# A minibinder against an Emticicia nucleotidyltransferase family protein

A phenylalanine projecting from a helix is the most distinctive residue of this site on a nucleotidyltransferase family protein from Emticicia. Around it lie tryptophans, aspartates, a histidine and polar loops. All structures and binding effects below were computed, and would need confirming by experiment.

Target sequence: MPTKEKIENAIAFLWDDLCKLQDPFYIIGSSALVLAGIPLEATDDIDLLTSHRDADFLKEHWQLHKVEAYTPKDSDKFRSNFGRFRWNIVLVEVMGDLEVFHKGEWQKLQIEEYFEVEINQSSARVPVLKEQERIFRLFGRAKDLAKADLITKHIIQP

Starting binder, 79 residues: GEEDLTPEERERRLARMFRMRRAYTERMRRIFARREAAGTGTEAARDAAINFMRNDLALLLGEEDGERVFREVIADLQQ

Here is the predicted structure of the unmutated complex.
């Protein structure tokens, strides 16, 4: 099954849960690139950005799917109300009020511009490509910068 | 084996399976109703949701119990 289809099927299956969230939520990371039309080989993780209270809601509502022995990586760069859940073959990582350490300060990530991707009567808010590029450069790890460069190339040479 | 379970353990297992059956039957009905109301219910979309549920139940309950609950949900949906 193609990576984009796996992401879309998971979002469609979870849509009624996501509709219960009280604050805006967004797909970010590699799945957002795939949904925005930049093909990537093989990641099945969905990175969900939302509020602290909505992350708590999902932790309670999805507790049977929780990945119990997981410790978030890169805590010197990232912090959030974090949860990781397995839904079928897809891992969903929830980040409530995500903050990124940049230029000596913790900065809350804000999505400034997004579009909606329609998925089988569901939808996903995905940052526009220029916003995704900004976010990957803010994250600043080697793998993030590589994805930011892919976006730069795609915008210049579609 | 089931012979390795105490009566209390067996009761808890069955109660969990019953709760999962009801929860997933309701979820599938809501998914199908939403798609039908929008006029976009395709056989492929229905099959994808059903397969997602089958795999999810297997992960949550194990292959044997997951398959039992899956078949019960399918039967519920055919009413």
């Amino acid at each position: 099954m193609p990576t984009k289809e796996k992401i879309e099927n998971a979002i469609a299956f979870l849509w009624d849960d996501l509709c219960k969230l009280q604050d805006p939520f967004y797909i970010i990371g590699s799945s957002a690139l795939v949904l925005a039309g930049i093909p990537l080989e093989a990641t099945d993780d969905i990175d969900l950005l939302t509020s602290h209270r909505d992350a708590d809601f999902l932790k309670e509502h999805w507790q049977l799917h929780k990945v119990e022995a997981y410790t978030p990586k890169d805590s010197d760069k990232f912090r959030s109300n974090f949860g990781r859940f397995r839904w079928n073959i897809v891992l969903v990582e929830v980040m409530g009020d995500l903050e990124v350490f940049h230029k000596g300060e913790w900065q809350k990530l804000q999505i400034e511009e997004y579009f909606e991707v329609e998925i089988n009567q569901s939808s996903a808010r995905v940052p526009v490509l220029k916003e995704q590029e900004r976010i990957f450069r803010l994250f600043g790890r080697a793998k993030d910068l590589a994805k930011a460069d892919l976006i730069t190339k795609h915008i210049i040479q579609p | 084996g089931e012979e390795d379970l105490t009566p209390e353990e067996r009761e808890r297992r069955l109660a969990r399976m019953f709760r999962m059956r009801r929860a997933y039957t309701e979820r599938m009905r809501r998914i199908f109703a939403r798609r039908e109301a929008a006029g976009t219910g395709t056989e492929a979309a229905r099959d994808a949701a059903i397969n997602f549920m089958r795999n999810d139940l297997a992960l949550l309950l194990g292959e044997e119990d997951g398959e039992r609950v899956f078949r019960e949900v399918i039967a519920d949906l055919q009413q």

The binder laid two helices against that phenylalanine, target F13. Each variant was made from the parent sequence, meaning the best design up to that point. Residues belong to the binder unless marked as the target's.

## R35->L and D56->E

R35, in helix 1, grazed target A12 and Q121. D56, in helix 2, rested against target W87 and hydrogen-bonded to target H65 and the N88 backbone. Compared with the parent sequence, this variant was predicted to bind far worse. It had no reliable bound structure. The longer glutamate may have misplaced the hydrogen bonds, but this pair could not separate the swaps.

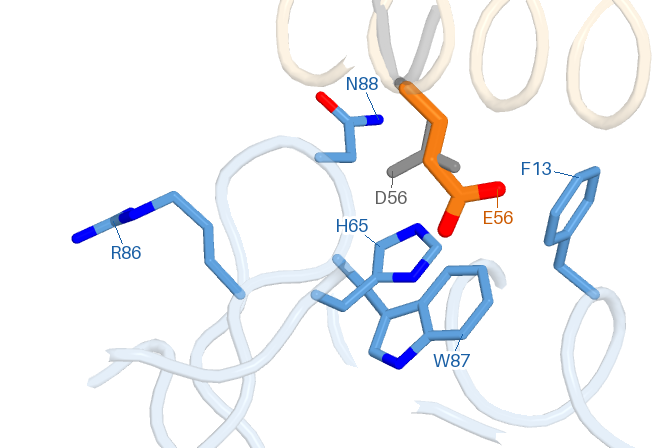
D56->E overlaid on the parent pose near target H65, W87 and N88, with the old side chain gray, the new one orange and target residues blue. Each close-up shows one of several predicted models, with close polar atoms joined by dashes; only those that persist from model to model count as bonds in the text.

## R27->I

R27, in helix 1, lay against target F13 and W87 and formed a salt bridge with target D17. The prediction marked the variant as a much poorer binder. Its placement was uncertain, plausibly because isoleucine has neither arginine's reach nor its charge.

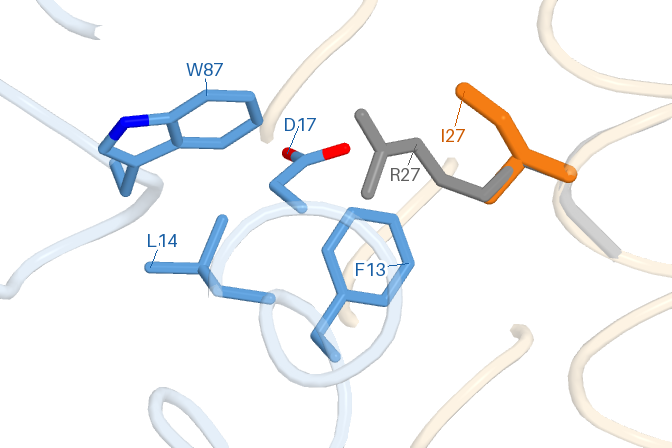
R27->I overlaid on the parent pose near target F13, D17 and W87.

## L59->H

L59, in helix 2, touched target R86 and N88. When it came to histidine here, modelled binding fell sharply. No dependable pose emerged. A rigid ring may fit this spot less easily than leucine.

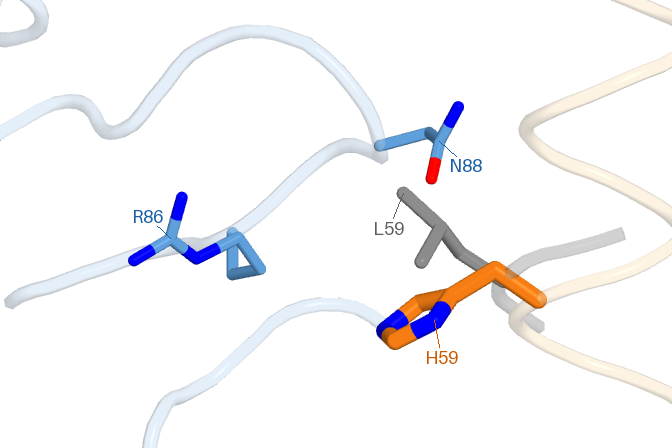
L59->H beside target R86 and N88.

## R16->L

R16, in helix 1, had no consistent contact with the target. After the swap, predicted affinity was higher. L16 settled against target L64, probably extending the nonpolar interface. This variant became the parent sequence, although binder loop residue T40 lost its contact with target Q121.

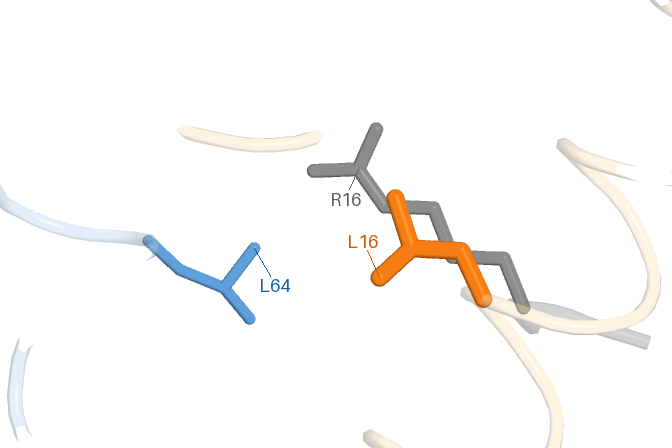
R16->L beside target L64.

## Y24->F and L59->F

Y24, in helix 1, hydrogen-bonded to target H65, while L59 met target R86 and N88. The computed consequence for complex formation was a large loss. The binder could not be placed reliably. Removing the tyrosine hydroxyl, adding a bulky ring at 59, or both could have been responsible.

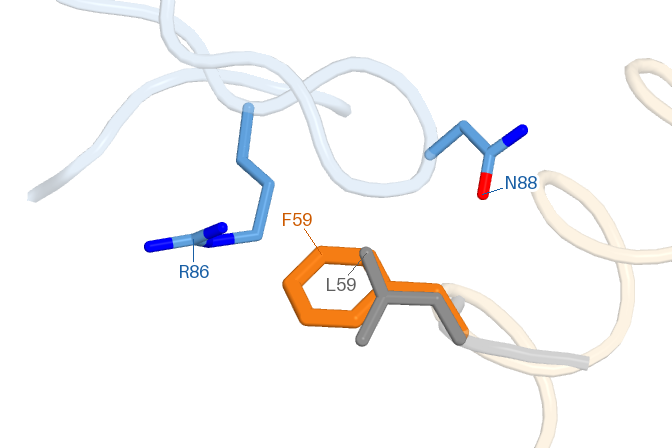
L59->F overlaid on the parent pose near target R86 and N88.

## R34->K

R34, in helix 1, leaned on target W15 and formed a salt bridge with target D16. Against the parent sequence, predicted binding was far worse, and the pose was unresolved. Lysine kept the charge, so arginine's longer reach or its flat guanidinium group probably mattered.

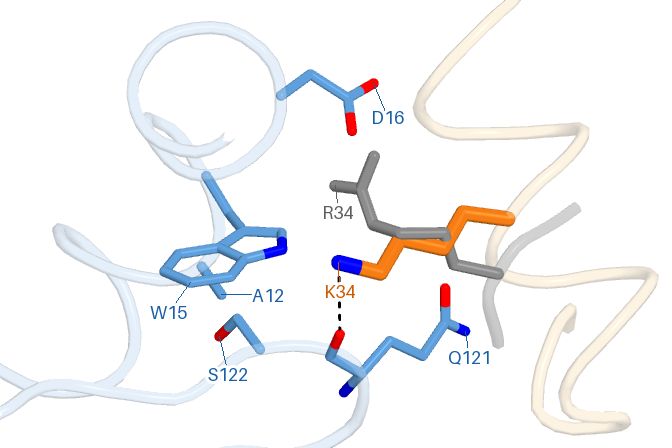
R34->K near target A12, W15, D16 and Q121.

## F52->L

F52, in helix 2, nestled among target N9, A10, F13, W87 and N88. The leucine variant was expected to be a much weaker binder. It found no convincing pose. Leucine is hydrophobic too, but probably could not replace the broad ring among the target's aromatic residues.

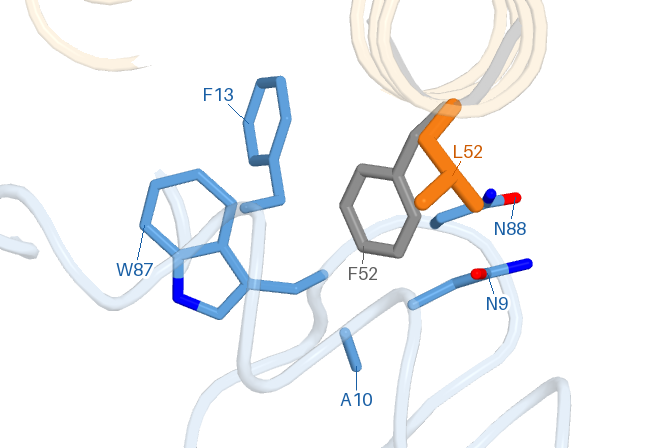
F52->L overlaid on the parent pose among target N9, A10, F13, W87 and N88.

## M28->I and D56->R

M28, in helix 1, brushed target F13, and D56 engaged target H65, W87 and N88. With these swaps, modelled binding dropped steeply, leaving no trustworthy contacts. A long cation could have disrupted the aspartate's hydrogen bonds, though the branched isoleucine may also have contributed.

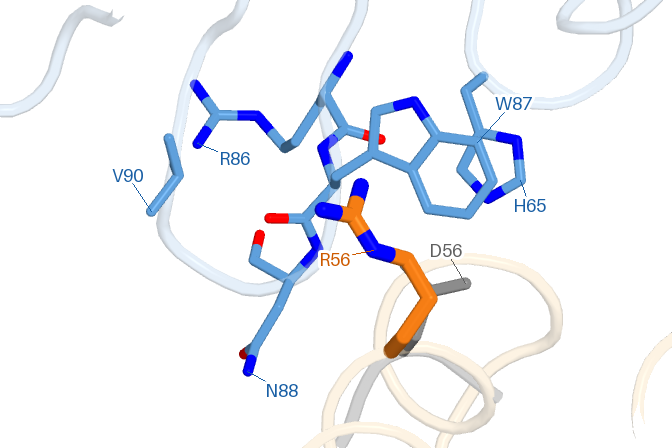
D56->R overlaid on the parent pose near target H65, R86, W87 and N88.

## A38->L

A38, late in helix 1, sat against target Q121. After the swap, computed affinity was much lower, and the binder's position was uncertain. There may have been too little room for leucine beside this target loop.

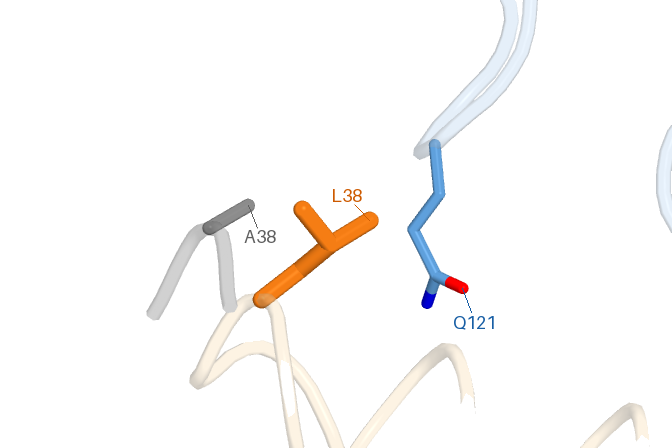
A38->L beside target Q121.

## R35->K and F52->L

R35 lightly touched target A12, N120 and Q121, while F52 lay against the patch around target F13 and W87. The predicted effect on association was a large loss, with no settled pose. F52->L had done the same alone, so the lysine's effect could not be read.

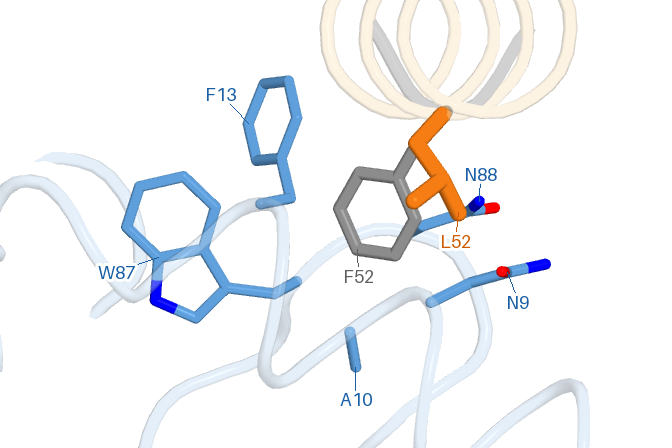
F52->L from the paired variant, overlaid on the parent pose near target F13 and W87.

## M20->V and L59->Q

M20, in helix 1, rested on target L64, and L59 on target R86 and N88. Relative to the parent sequence, the pair was predicted to bind better, and both swaps were carried forward. V20 and Q59 only skimmed the same partners. T40 regained target Q121, while A38 lost it and R30 lost its packing against target D16.

These contacts did not explain the gain, and neither swap was tested alone. Flexible, polar glutamine may suit this polar spot better than the rings tried earlier.

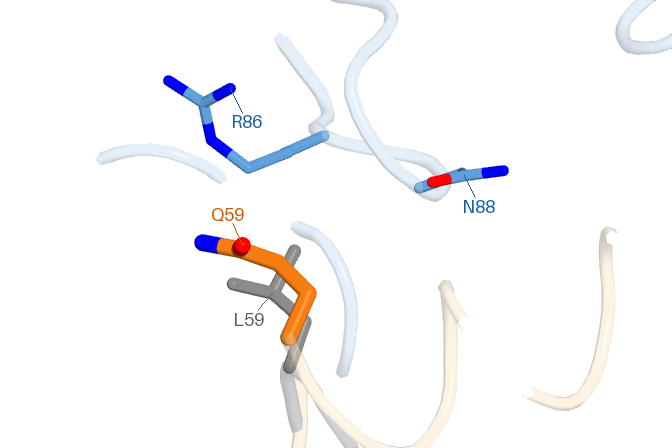
L59->Q beside target R86 and N88.

## F52->L with V20 and Q59 in place

F52 still contacted target N9, A10, F13, W87 and N88. Leucine was again predicted to make a far poorer binder, without a reliable pose. The apparent need for the ring had survived the changes elsewhere.

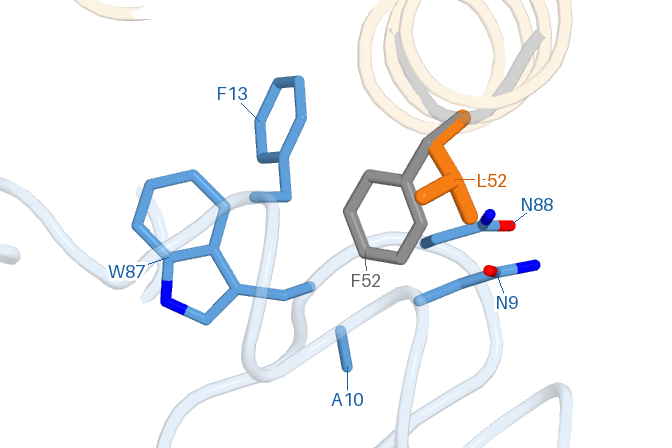
F52->L overlaid on the parent pose near target A10, F13 and W87.

## A49->E

A49, in helix 2, just reached target F13. As for glutamate here, computed binding became far weaker, and no clear pose was found. The swap probably pushed a larger, charged group toward the aromatic ring, where shedding water would be costly.

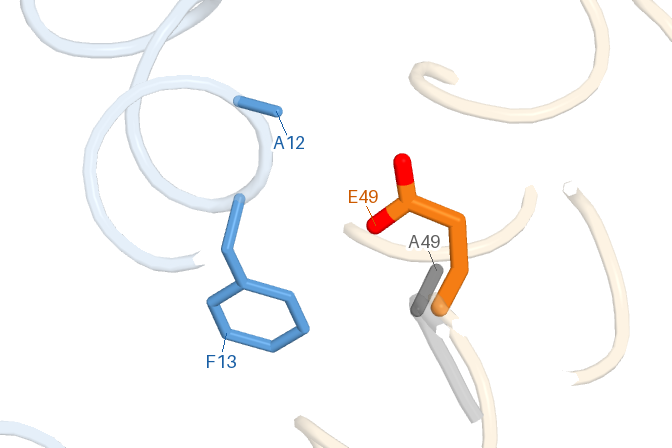
A49->E overlaid on the parent pose near target A12 and F13.

## R27->E

R27 touched target F13 and W87, paired with target D17 and hydrogen-bonded to the target F13 backbone. After the swap, expected affinity was far lower, and the complex was poorly defined. Glutamate may have repelled target D17. Since neutral isoleucine also fared badly, losing arginine's own contacts may have been enough.

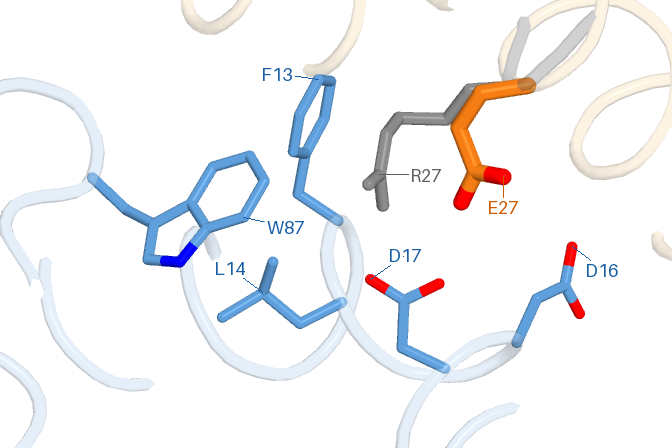
R27->E overlaid on the parent pose near target F13, D16, D17 and W87.

## N55->R

N55, in helix 2, made glancing contact with target N88. For complex formation, the modelled result was a heavy loss, with no secure placement. So light a contact did not explain this, although arginine's bulk or charge might have been unwelcome.

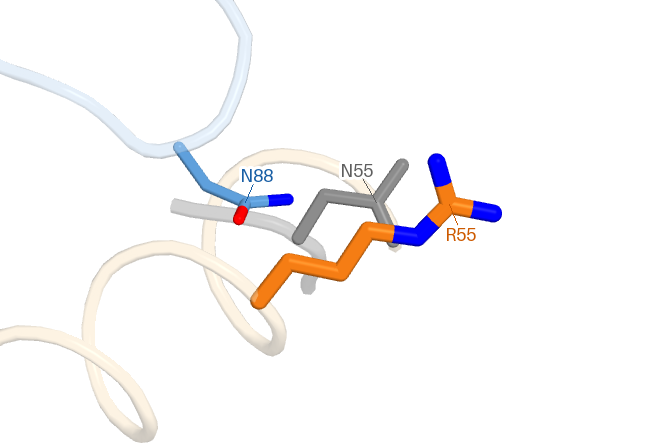
N55->R beside target N88.

## R35->L

In this parent sequence, R35 lay against target Q121. By comparison, the leucine variant was predicted to bind better, and it became the new parent. L35 itself had no persistent target contact. However, R34 gained a hydrogen bond to the target A12 backbone, and R34 and A38 came against target Q121 as T40 left it.

The benefit was probably indirect, with leucine letting its neighbors settle differently. It also cast suspicion on D56->E in the earlier pairing, although the parent had changed since then.

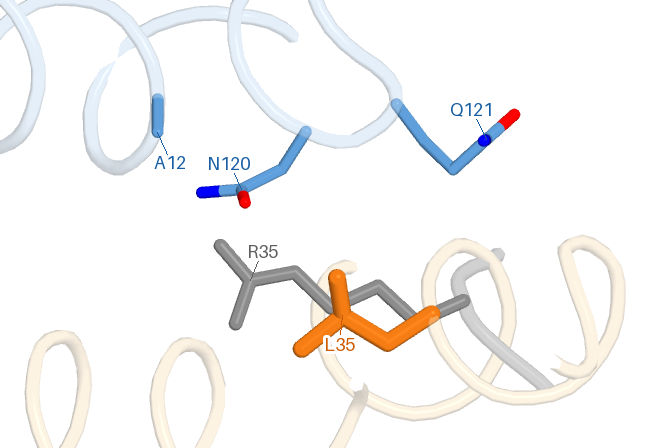
R35->L near target A12, N120 and Q121.

## Y24->P and R27->M

Y24 touched target F13 and hydrogen-bonded to target H65, while R27 engaged target F13, D17 and W87. The prediction described a far weaker binder, whose pose remained uncertain. Proline can distort a helix and methionine cannot form a salt bridge, so either swap might have sufficed.

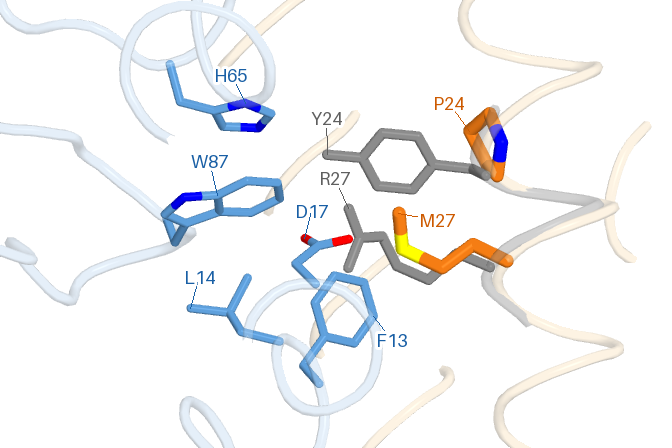
Y24->P and R27->M overlaid on the parent pose near target F13, D17, H65 and W87.

## The final design

The best design carried R16->L, M20->V, R35->L and L59->Q. It was predicted to bind far better than the start, with a confidently modelled interface.

Final sequence: GEEDLTPEERERRLALMFRVRRAYTERMRRIFARLEAAGTGTEAARDAAINFMRNDLAQLLGEEDGERVFREVIADLQQ

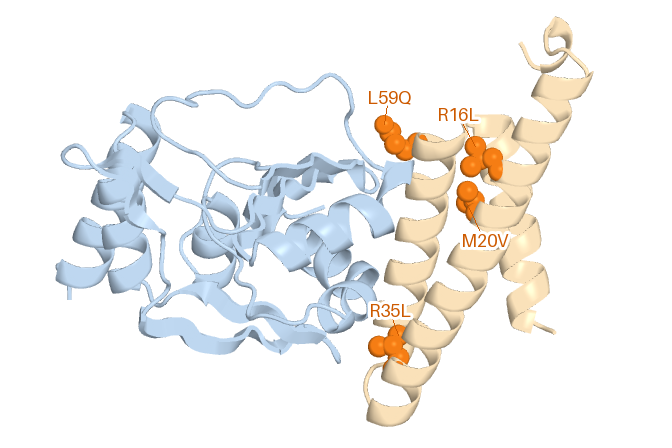
The final complex, with the target pale blue, the binder pale orange and side chains that differ from the start as orange spheres.

## What this target wants from a binder

The predictions favored surrounding target F13 with binder Y24, R27, I31, F52 and M53, with an aromatic ring at 52. They favored arginines at 27 and 34, which combined packing with salt bridges to target D17 and D16, respectively. Y24 and D56 supplied hydrogen bonds to target H65, though neither was changed alone.

The predicted gains came around this core: leucine at 16 against target L64, leucine at 35 beside R34, and valine at 20 together with glutamine at 59. The predictions argued against larger side chains at 38, 49 and 55, against rings at 59, and against even conservative swaps at 34 and 52.